The target was a bacterial CENP-V/GFA domain-containing protein, possibly a single domain of it.

Target sequence: MEFNIIPDEEALSKCAWCHNHISDHMEVFGAGAKLKPDIDLSEYESHCIQISLVSEEKPIYMMVTTQGSEAKKDDKDCMFLFCSEECGKKLKNVWKKKSL

Starting nanobody, numbered sequentially along the chain: QVQLVESGGGLVQVGGSLRLSCVVSGSVFSRYRVGWYRQAPGKRREMVADISTGGSTDYAGSVKGRFTISRDNAKKTSYLQMNNVKPEDTGVYYCRLEFFRDYWGQGTQVTVSS

Structure prediction before any mutation:
Amino acid sequence: MEFNIIPDEEALSKCAWCHNHISDHMEVFGAGAKLKPDIDLSEYESHCIQISLVSEEKPIYMMVTTQGSEAKKDDKDCMFLFCSEECGKKLKNVWKKKSL
Amino acid sequence: QVQLVESGGGLVQVGGSLRLSCVVSGSVFSRYRVGWYRQAPGKRREMVADISTGGSTDYAGSVKGRFTISRDNAKKTSYLQMNNVKPEDTGVYYCRLEFFRDYWGQGTQVTVSS
């Protein structure tokens, strides 16, 4: 599992799973997650990152929440945007399998 | 680089009206909740109004019924319409974008005179 910082505009304008562009007038599907206690992304706080998994051809896009943000007030350590509920389900299956 | 630029501040008479604008560049504006905050001299910055990504609004009790927040995602802009202004509305007004991380503008001065 490898993490790389990506531009905010890349993560905010594209699906976390399929990387299709999500225009401003399209419905966007969001999800947040708490990380398991042994996962430390503190060096990526306030960044958008991509997660490269050995088992997956494409990286996953993710936003790491920061202190004082709306997402952190809602007890989320990270956030995702999707173009569809189906992409959300696909990411959730991989996320669960990797015990994240 | 994300930038928030507030404008429309100035001098306004008690009972008058003023419209503030916050223009955003360098990010995907539609993904953020927008908040307007104000700070009077010697006081803490306080929330005035906010608007969700879906357009739902909330207001501080002191401005409810007098101020209206809105957004135009196509123009990457939020507006704060200030009606029936009072001396206690004097201060520096800031816009804030809220999501996985937050951004602040530099502020615009509003001065209410009698």

All structures and changes in binding were predicted by a computational model, and none was measured.

## Trial 1: F100K

F100K yielded a binder predicted to grip the target far less firmly than the working design, at this point the starting nanobody. In CDR3, F100 had rested against target S46, C48, M63, T65 and M79, while its backbone formed hydrogen bonds with target T66 and S69. The lysine variant could not be placed reliably. A flexible, charged side chain was probably a poor substitute for a ring in this largely nonpolar site.

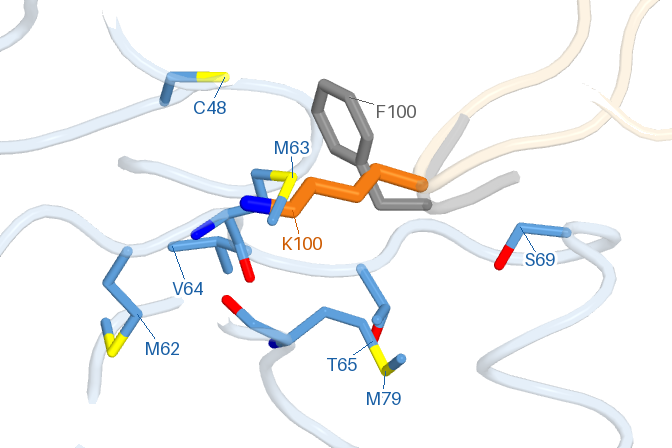
F100K laid onto the earlier design's pose near target C48, M63, T65 and M79, with the old side chain gray, the new one orange and target residues blue. Each close-up shows one of several predicted models, with close polar atoms joined by dashes; the text goes by what most predictions agree on, which may be fewer bonds.

## Trial 2: F100S

Carrying F100S, the predicted complex appeared much less stable than that of the working design. No dependable binding position emerged. Serine is small and polar, and it presumably left vacant the space that the ring had filled beside target M63 and M79.

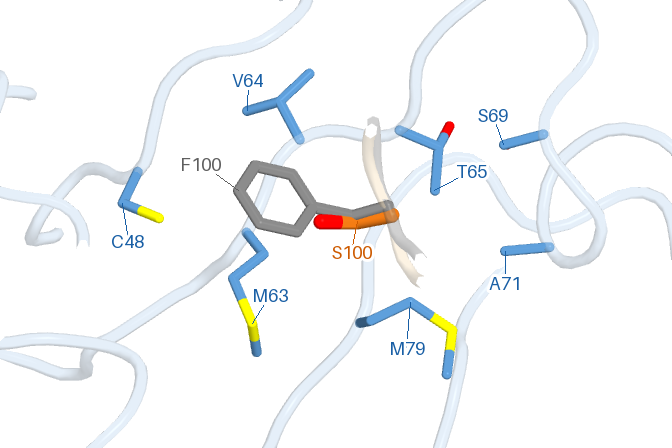
F100S with target C48, M63, T65 and M79.

## Trial 3: S30D

The modeled complex suggested that S30D loosened binding relative to the working design. S30, in CDR1, had touched target D24 and formed a hydrogen bond with it. Aspartate lost that bond and brought two negative charges close together, so repulsion was a likely contributor.

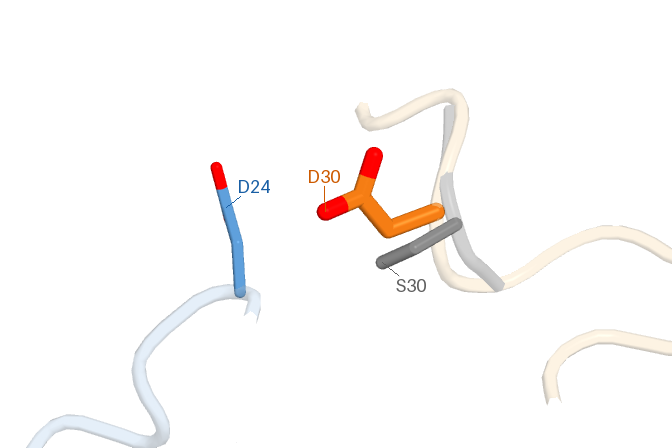
S30D with target D24.

## Trial 4: R31S

For R31S, the predicted verdict was a weaker binder than the working design. R31, in CDR1, had lain against target L12 and L81 and donated hydrogen bonds to the backbone of target L12 and I22. Arginine can do both because it carries a polar tip on a long hydrocarbon stem. Serine probably lacked the reach for either role, and the variant's placement was uncertain.

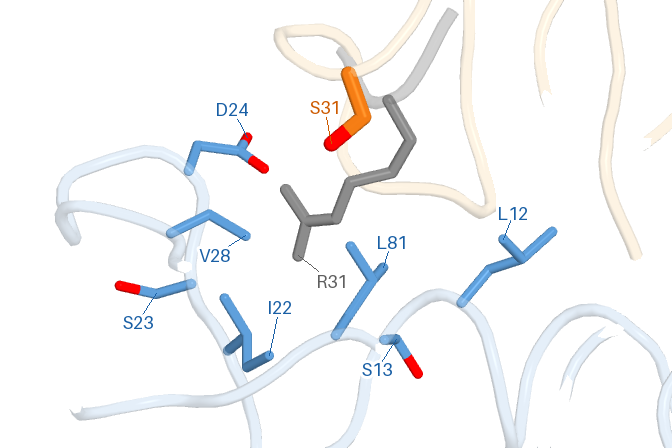
R31S with target L12, I22, D24 and L81.

## Trial 5: R101I

R101I produced a binder expected to hold the target far less firmly than the working design did. This CDR3 arginine had formed a salt bridge with target D8, and it both touched target S46 and hydrogen-bonded to its backbone. An isoleucine side chain can make neither polar interaction, which may explain why no reliable complex was obtained.

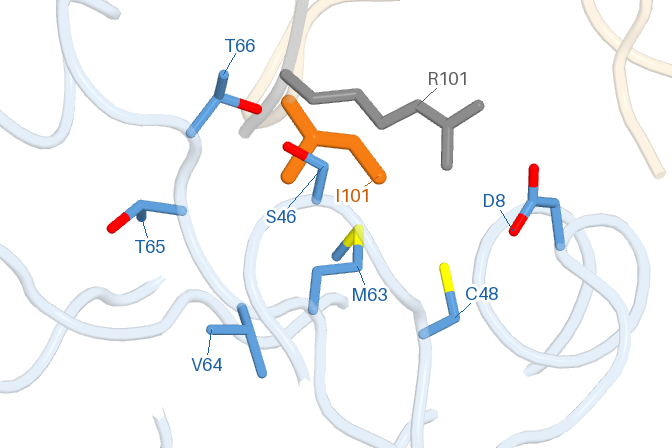
R101I with target D8, S46, M63 and T66.

## Trial 6: F100T

With F100T, the computed complex appeared far less stable than that of the working design, and its arrangement was unresolved. Threonine is only a methyl group larger than serine, and it was probably still too small to span the site between target C48 and M79.

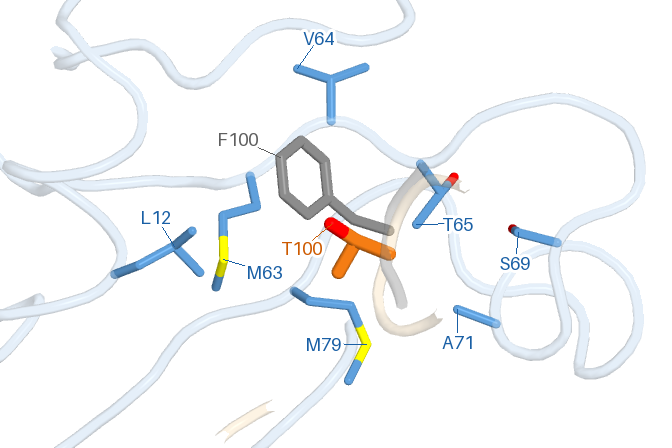
F100T with target M63, T65, S69 and M79.

## Trial 7: F100L

The model suggested that F100L greatly loosened binding compared with the working design. Leucine preserved the nonpolar character of the position, yet the variant found no trustworthy placement. Hydrophobicity alone therefore seemed insufficient against target C48, M63 and M79, where the length or flat face of the ring may also have mattered.

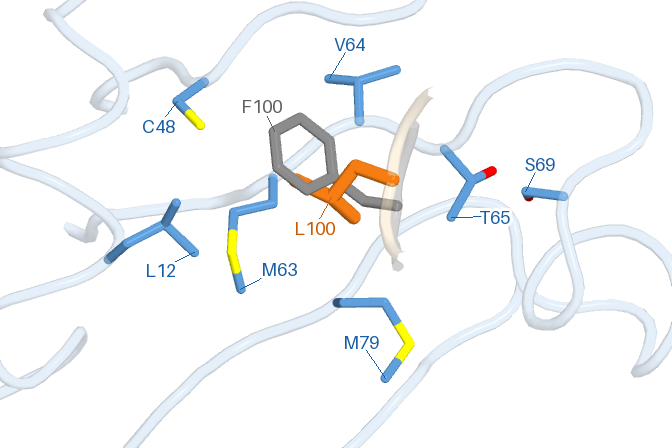
F100L with target C48, M63, T65 and M79.

## Trial 8: F100I

The prediction for F100I was a severely impaired binder relative to the working design. Again, the model could not settle on a complex. Isoleucine branches next to the backbone and is shorter than phenylalanine, so its result supported the inference that the site depended on shape.

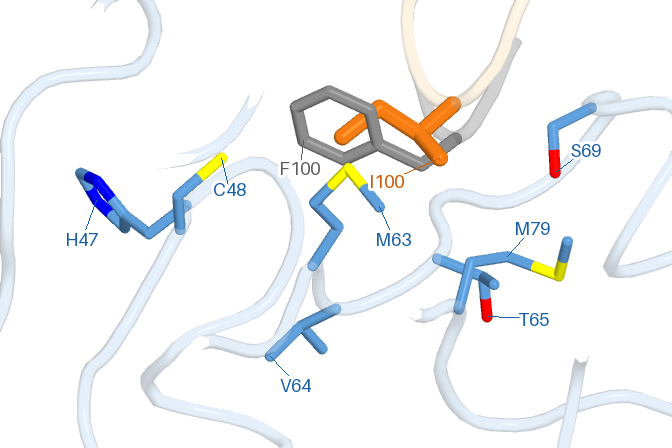
F100I with target C48, M63, T65 and M79.

## Trial 9: R31G

R31G gave a binder with a much weaker predicted grip than the working design, and no credible binding position. Glycine removed the whole side chain that had reached target L12, I22 and L81. It may also have made CDR1 more flexible.

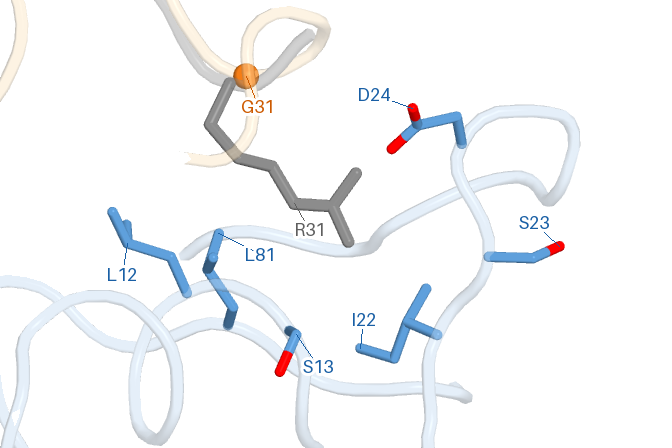
R31G laid onto the earlier design's pose near target L12, I22 and L81.

## Trial 10: S27N

Carrying S27N, the modeled complex appeared about as stable as that of the working design. S27, in CDR1, had only grazed target L12, and asparagine made no persistent contact. There was apparently little to lose in this exchange, and the serine was retained.

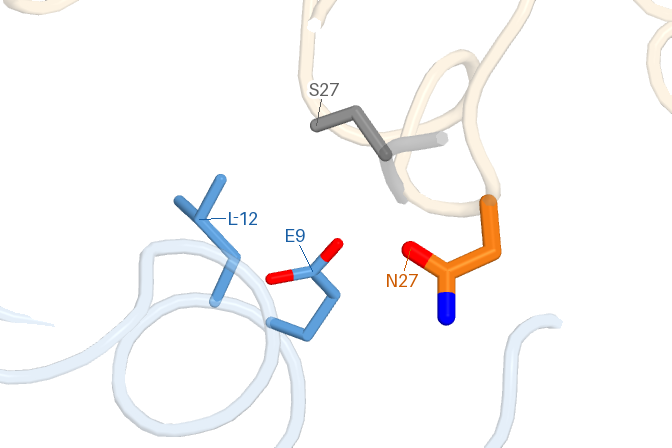
S27N with target E9 and L12.

## Trial 11: R31L

Modeling indicated that R31L weakened binding relative to the working design. Leucine kept the contact with target L81 but gave up the contact with L12 and the hydrogen bonds to the target backbone. Nearby, binder V28 and Y32 lost touch with target L12, and binder S30 lost its bond to target D24. Framework K76 gained a salt bridge with that aspartate, which apparently did not offset the wider loosening of CDR1.

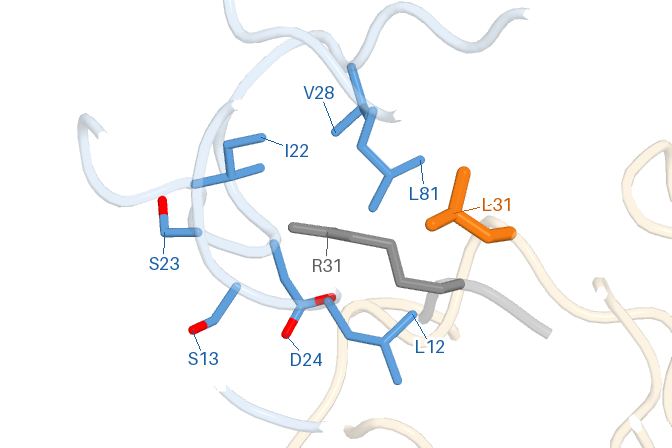
R31L with target L12, I22, D24 and L81.

## Trial 12: R31A

R31A was predicted to be a far poorer binder than the working design, and it could not be positioned with confidence. A methyl group was unlikely to reach target L81 and could offer no hydrogen bond to L12 or I22. The nanobody thus remained at its starting sequence.

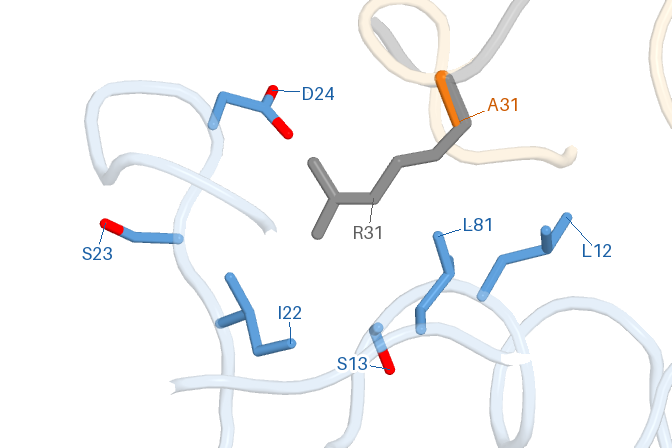
R31A laid onto the earlier design's pose near target L12, I22 and L81.

## Trial 13: F100Y

F100Y yielded a binder predicted to grip the target more firmly than the working design. Tyrosine preserved the ring's contacts and the backbone bonds to target T66 and S69, while adding a hydrogen bond to target D8. Binder S27 also bonded to D8, whereas binder R101 lost its salt bridge there and binder F99 lost contact with target L12 and M79. The gain plausibly came from keeping the aromatic shape while presenting a hydroxyl to an acidic neighbor. F100Y entered the working design.

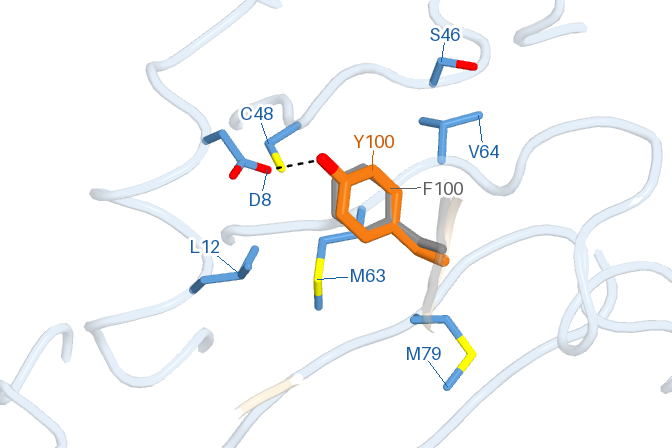
F100Y with target D8, S46, C48, M63 and M79.

## Trial 14: E98D

With E98D, the predicted complex appeared more stable than that of the working design. E98, in CDR3, had placed its negative charge near target E70. The shorter aspartate remained near that charge, but it nestled against target S69 and E70 and hydrogen-bonded to the E70 backbone. Binder F99 regained target L12 and M79, and binder D102 met target G68, although binder S27 lost its bond to D8. A closer fit seemed the likeliest explanation, and E98D was carried forward alongside F100Y.

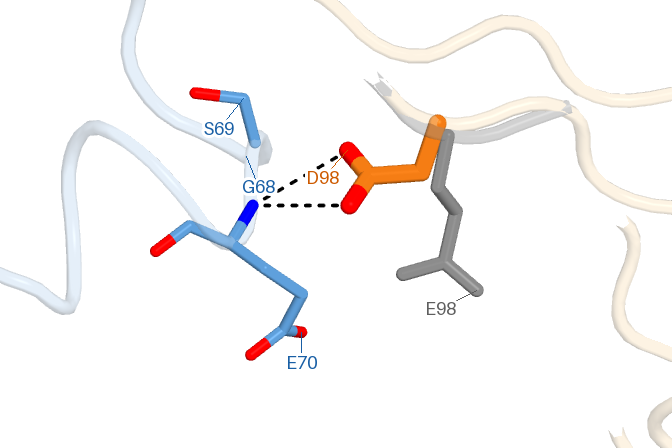
E98D with target G68, S69 and E70.

## Trial 15: G26K, R31I and D98G

The modeled complex suggested that G26K, R31I and D98G together left binding about the same as in the working design. K26 leaned on target E9, which glycine had scarcely reached. I31 kept only target L81, losing arginine's other interactions, which by then included a salt bridge with target D24. G98 merely brushed target E70, giving up the aspartate's contacts but also its unfavorable charge.

Binder V28 and Y32 lost their hold on target L12, and V28 also left E9, while binder Q1 and V2 formed backbone hydrogen bonds to target E9 and D8, respectively. Gains may have balanced losses, but the individual effects could not be separated. None of the mutations was kept.

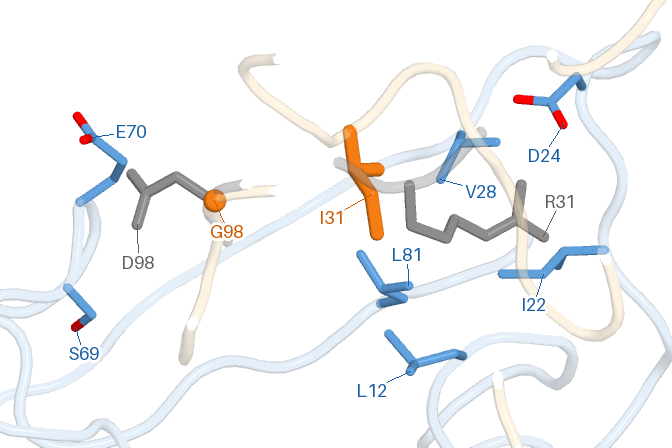
R31I and D98G with target L12, I22, D24, S69, E70 and L81.

## Trial 16: Y32F, R101I and D102N

For Y32F, R101I and D102N combined, the computed verdict was a greatly impaired binder relative to the working design. F32 still touched target L12. I101 lay against target S46, H47 and M63 but lacked arginine's bond to the S46 backbone, and N102 exchanged target G68 for T66. The nanobody shifted on the target, with binder S27 gaining bonds to target E9 and binder R31 losing its L12 contact and D24 salt bridge. R101I was a plausible contributor, given its earlier result alone, although this trial did not isolate it.

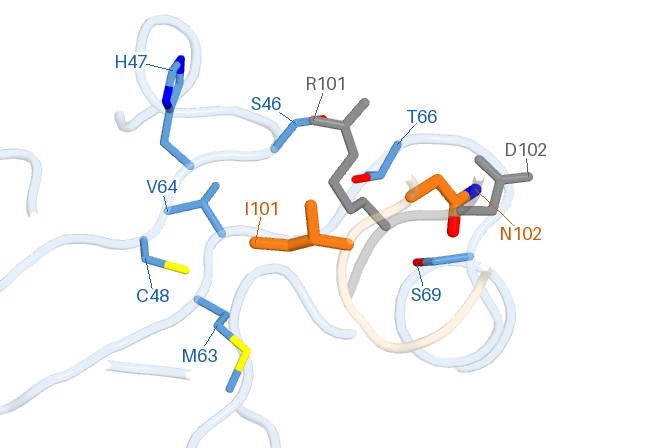
R101I and D102N with target S46, H47, M63 and T66.

## Trial 17: Y100Q

Y100Q gave a binder expected to grip the target less firmly than the working design. Glutamine retained the backbone bonds and the contacts with target M63 and T65, but lost S46, C48, M79 and the hydrogen bond to D8. Binder R101 also lost its bond to the target S46 backbone. The narrower side chain seemed to fill only part of the site, so tyrosine stayed.

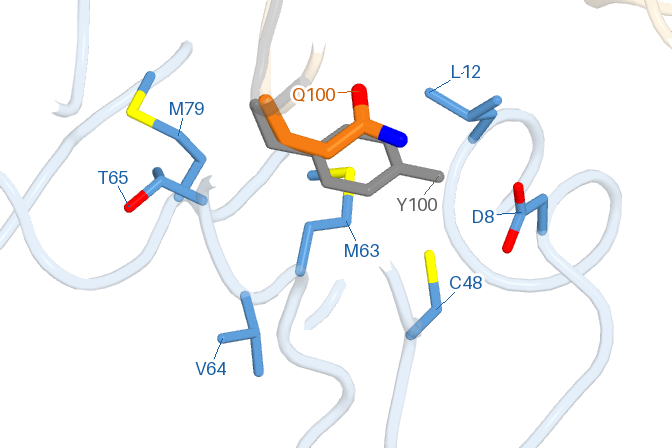
Y100Q with target D8, C48, M63, T65 and M79.

## Trial 18: F29L, T53S and D58N

Carrying F29L, T53S and D58N, the modeled complex appeared more stable than that of the working design. Neither position 29 in CDR1 nor positions 53 and 58 in CDR2 made lasting target contacts before or after. Elsewhere, binder V2 and S27 engaged target D8, and binder V28 reached target S13. Binder R96 lost a salt bridge with target E70, binder F99 left target L12, and binder D102 left target G68. These contacts did not clearly explain the gain, and no single mutation could be credited. All three joined the working design.

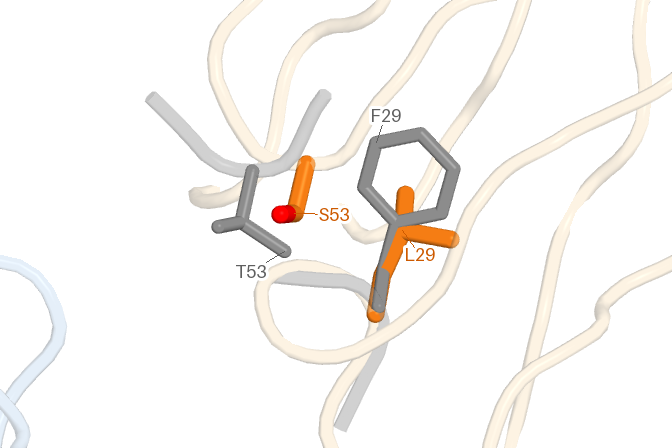
F29L and T53S, with no target residue close enough to be drawn.

## Trial 19: R31S, Y32V and Y103V

The model suggested that R31S, Y32V and Y103V together greatly loosened binding relative to the working design. Binder Y32 and Y103 had each hydrogen-bonded to target D8, with Y32 also touching target L12, while R31 had engaged target L12, I22 and L81. The variant had no reliable placement. Shortening all three side chains probably removed too much polar and nonpolar contact at once, and the mutations were discarded.

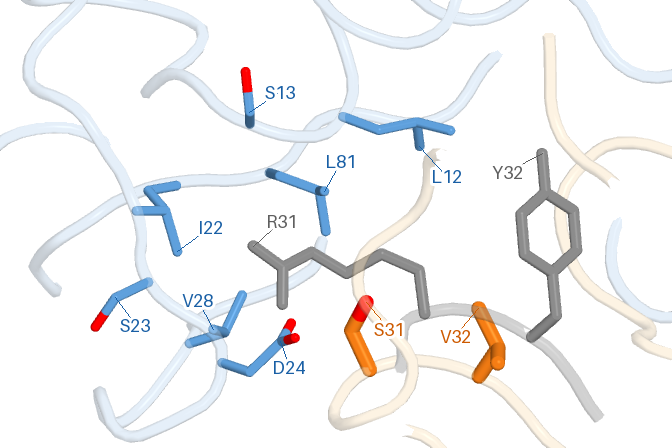
R31S and Y32V with target L12, I22, D24 and L81.

## The resulting design and the target's preferences

The best design was that of trial 18, carrying F29L, T53S, D58N, E98D and F100Y. Its interface was modeled with confidence, and it was predicted to bind far better than the starting nanobody.

Final sequence: QVQLVESGGGLVQVGGSLRLSCVVSGSVLSRYRVGWYRQAPGKRREMVADISSGGSTNYAGSVKGRFTISRDNAKKTSYLQMNNVKPEDTGVYYCRLDFYRDYWGQGTQVTVSS

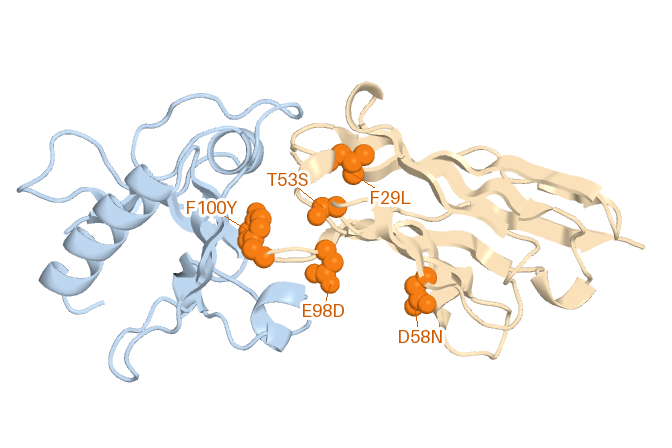
The whole final complex, with the target pale blue, the binder pale orange and side chains that differ from the start shown as orange spheres.

Above all, the predictions favored an aromatic ring at binder position 100, against target S46, C48, M63 and M79. Tyrosine served best and also reached target D8. Beside it, binder F99 covered target M63, M79 and L81, although it was never varied. Arginine was favored at binder position 101, where it bonded to the target S46 backbone, and at position 31, where it combined nonpolar contact with bonds to the target L12 and I22 backbone. Every single substitution at 31 weakened predicted binding, and isoleucine broke even only alongside other mutations.

Around this core, the predictions preferred aspartate to glutamate at binder position 98, near target S69 and E70, and serine to aspartate at position 30, facing target D24. The acidic target surface was also met by hydrogen bonds from binder S27, Y32 and Y103 to D8, and by salt bridges from binder R33 to E70 and K76 to E9, though the value of each was not isolated. The predictions argued against non-aromatic side chains at 100, small ones at 31, isoleucine at 101 and a negative charge facing target D24.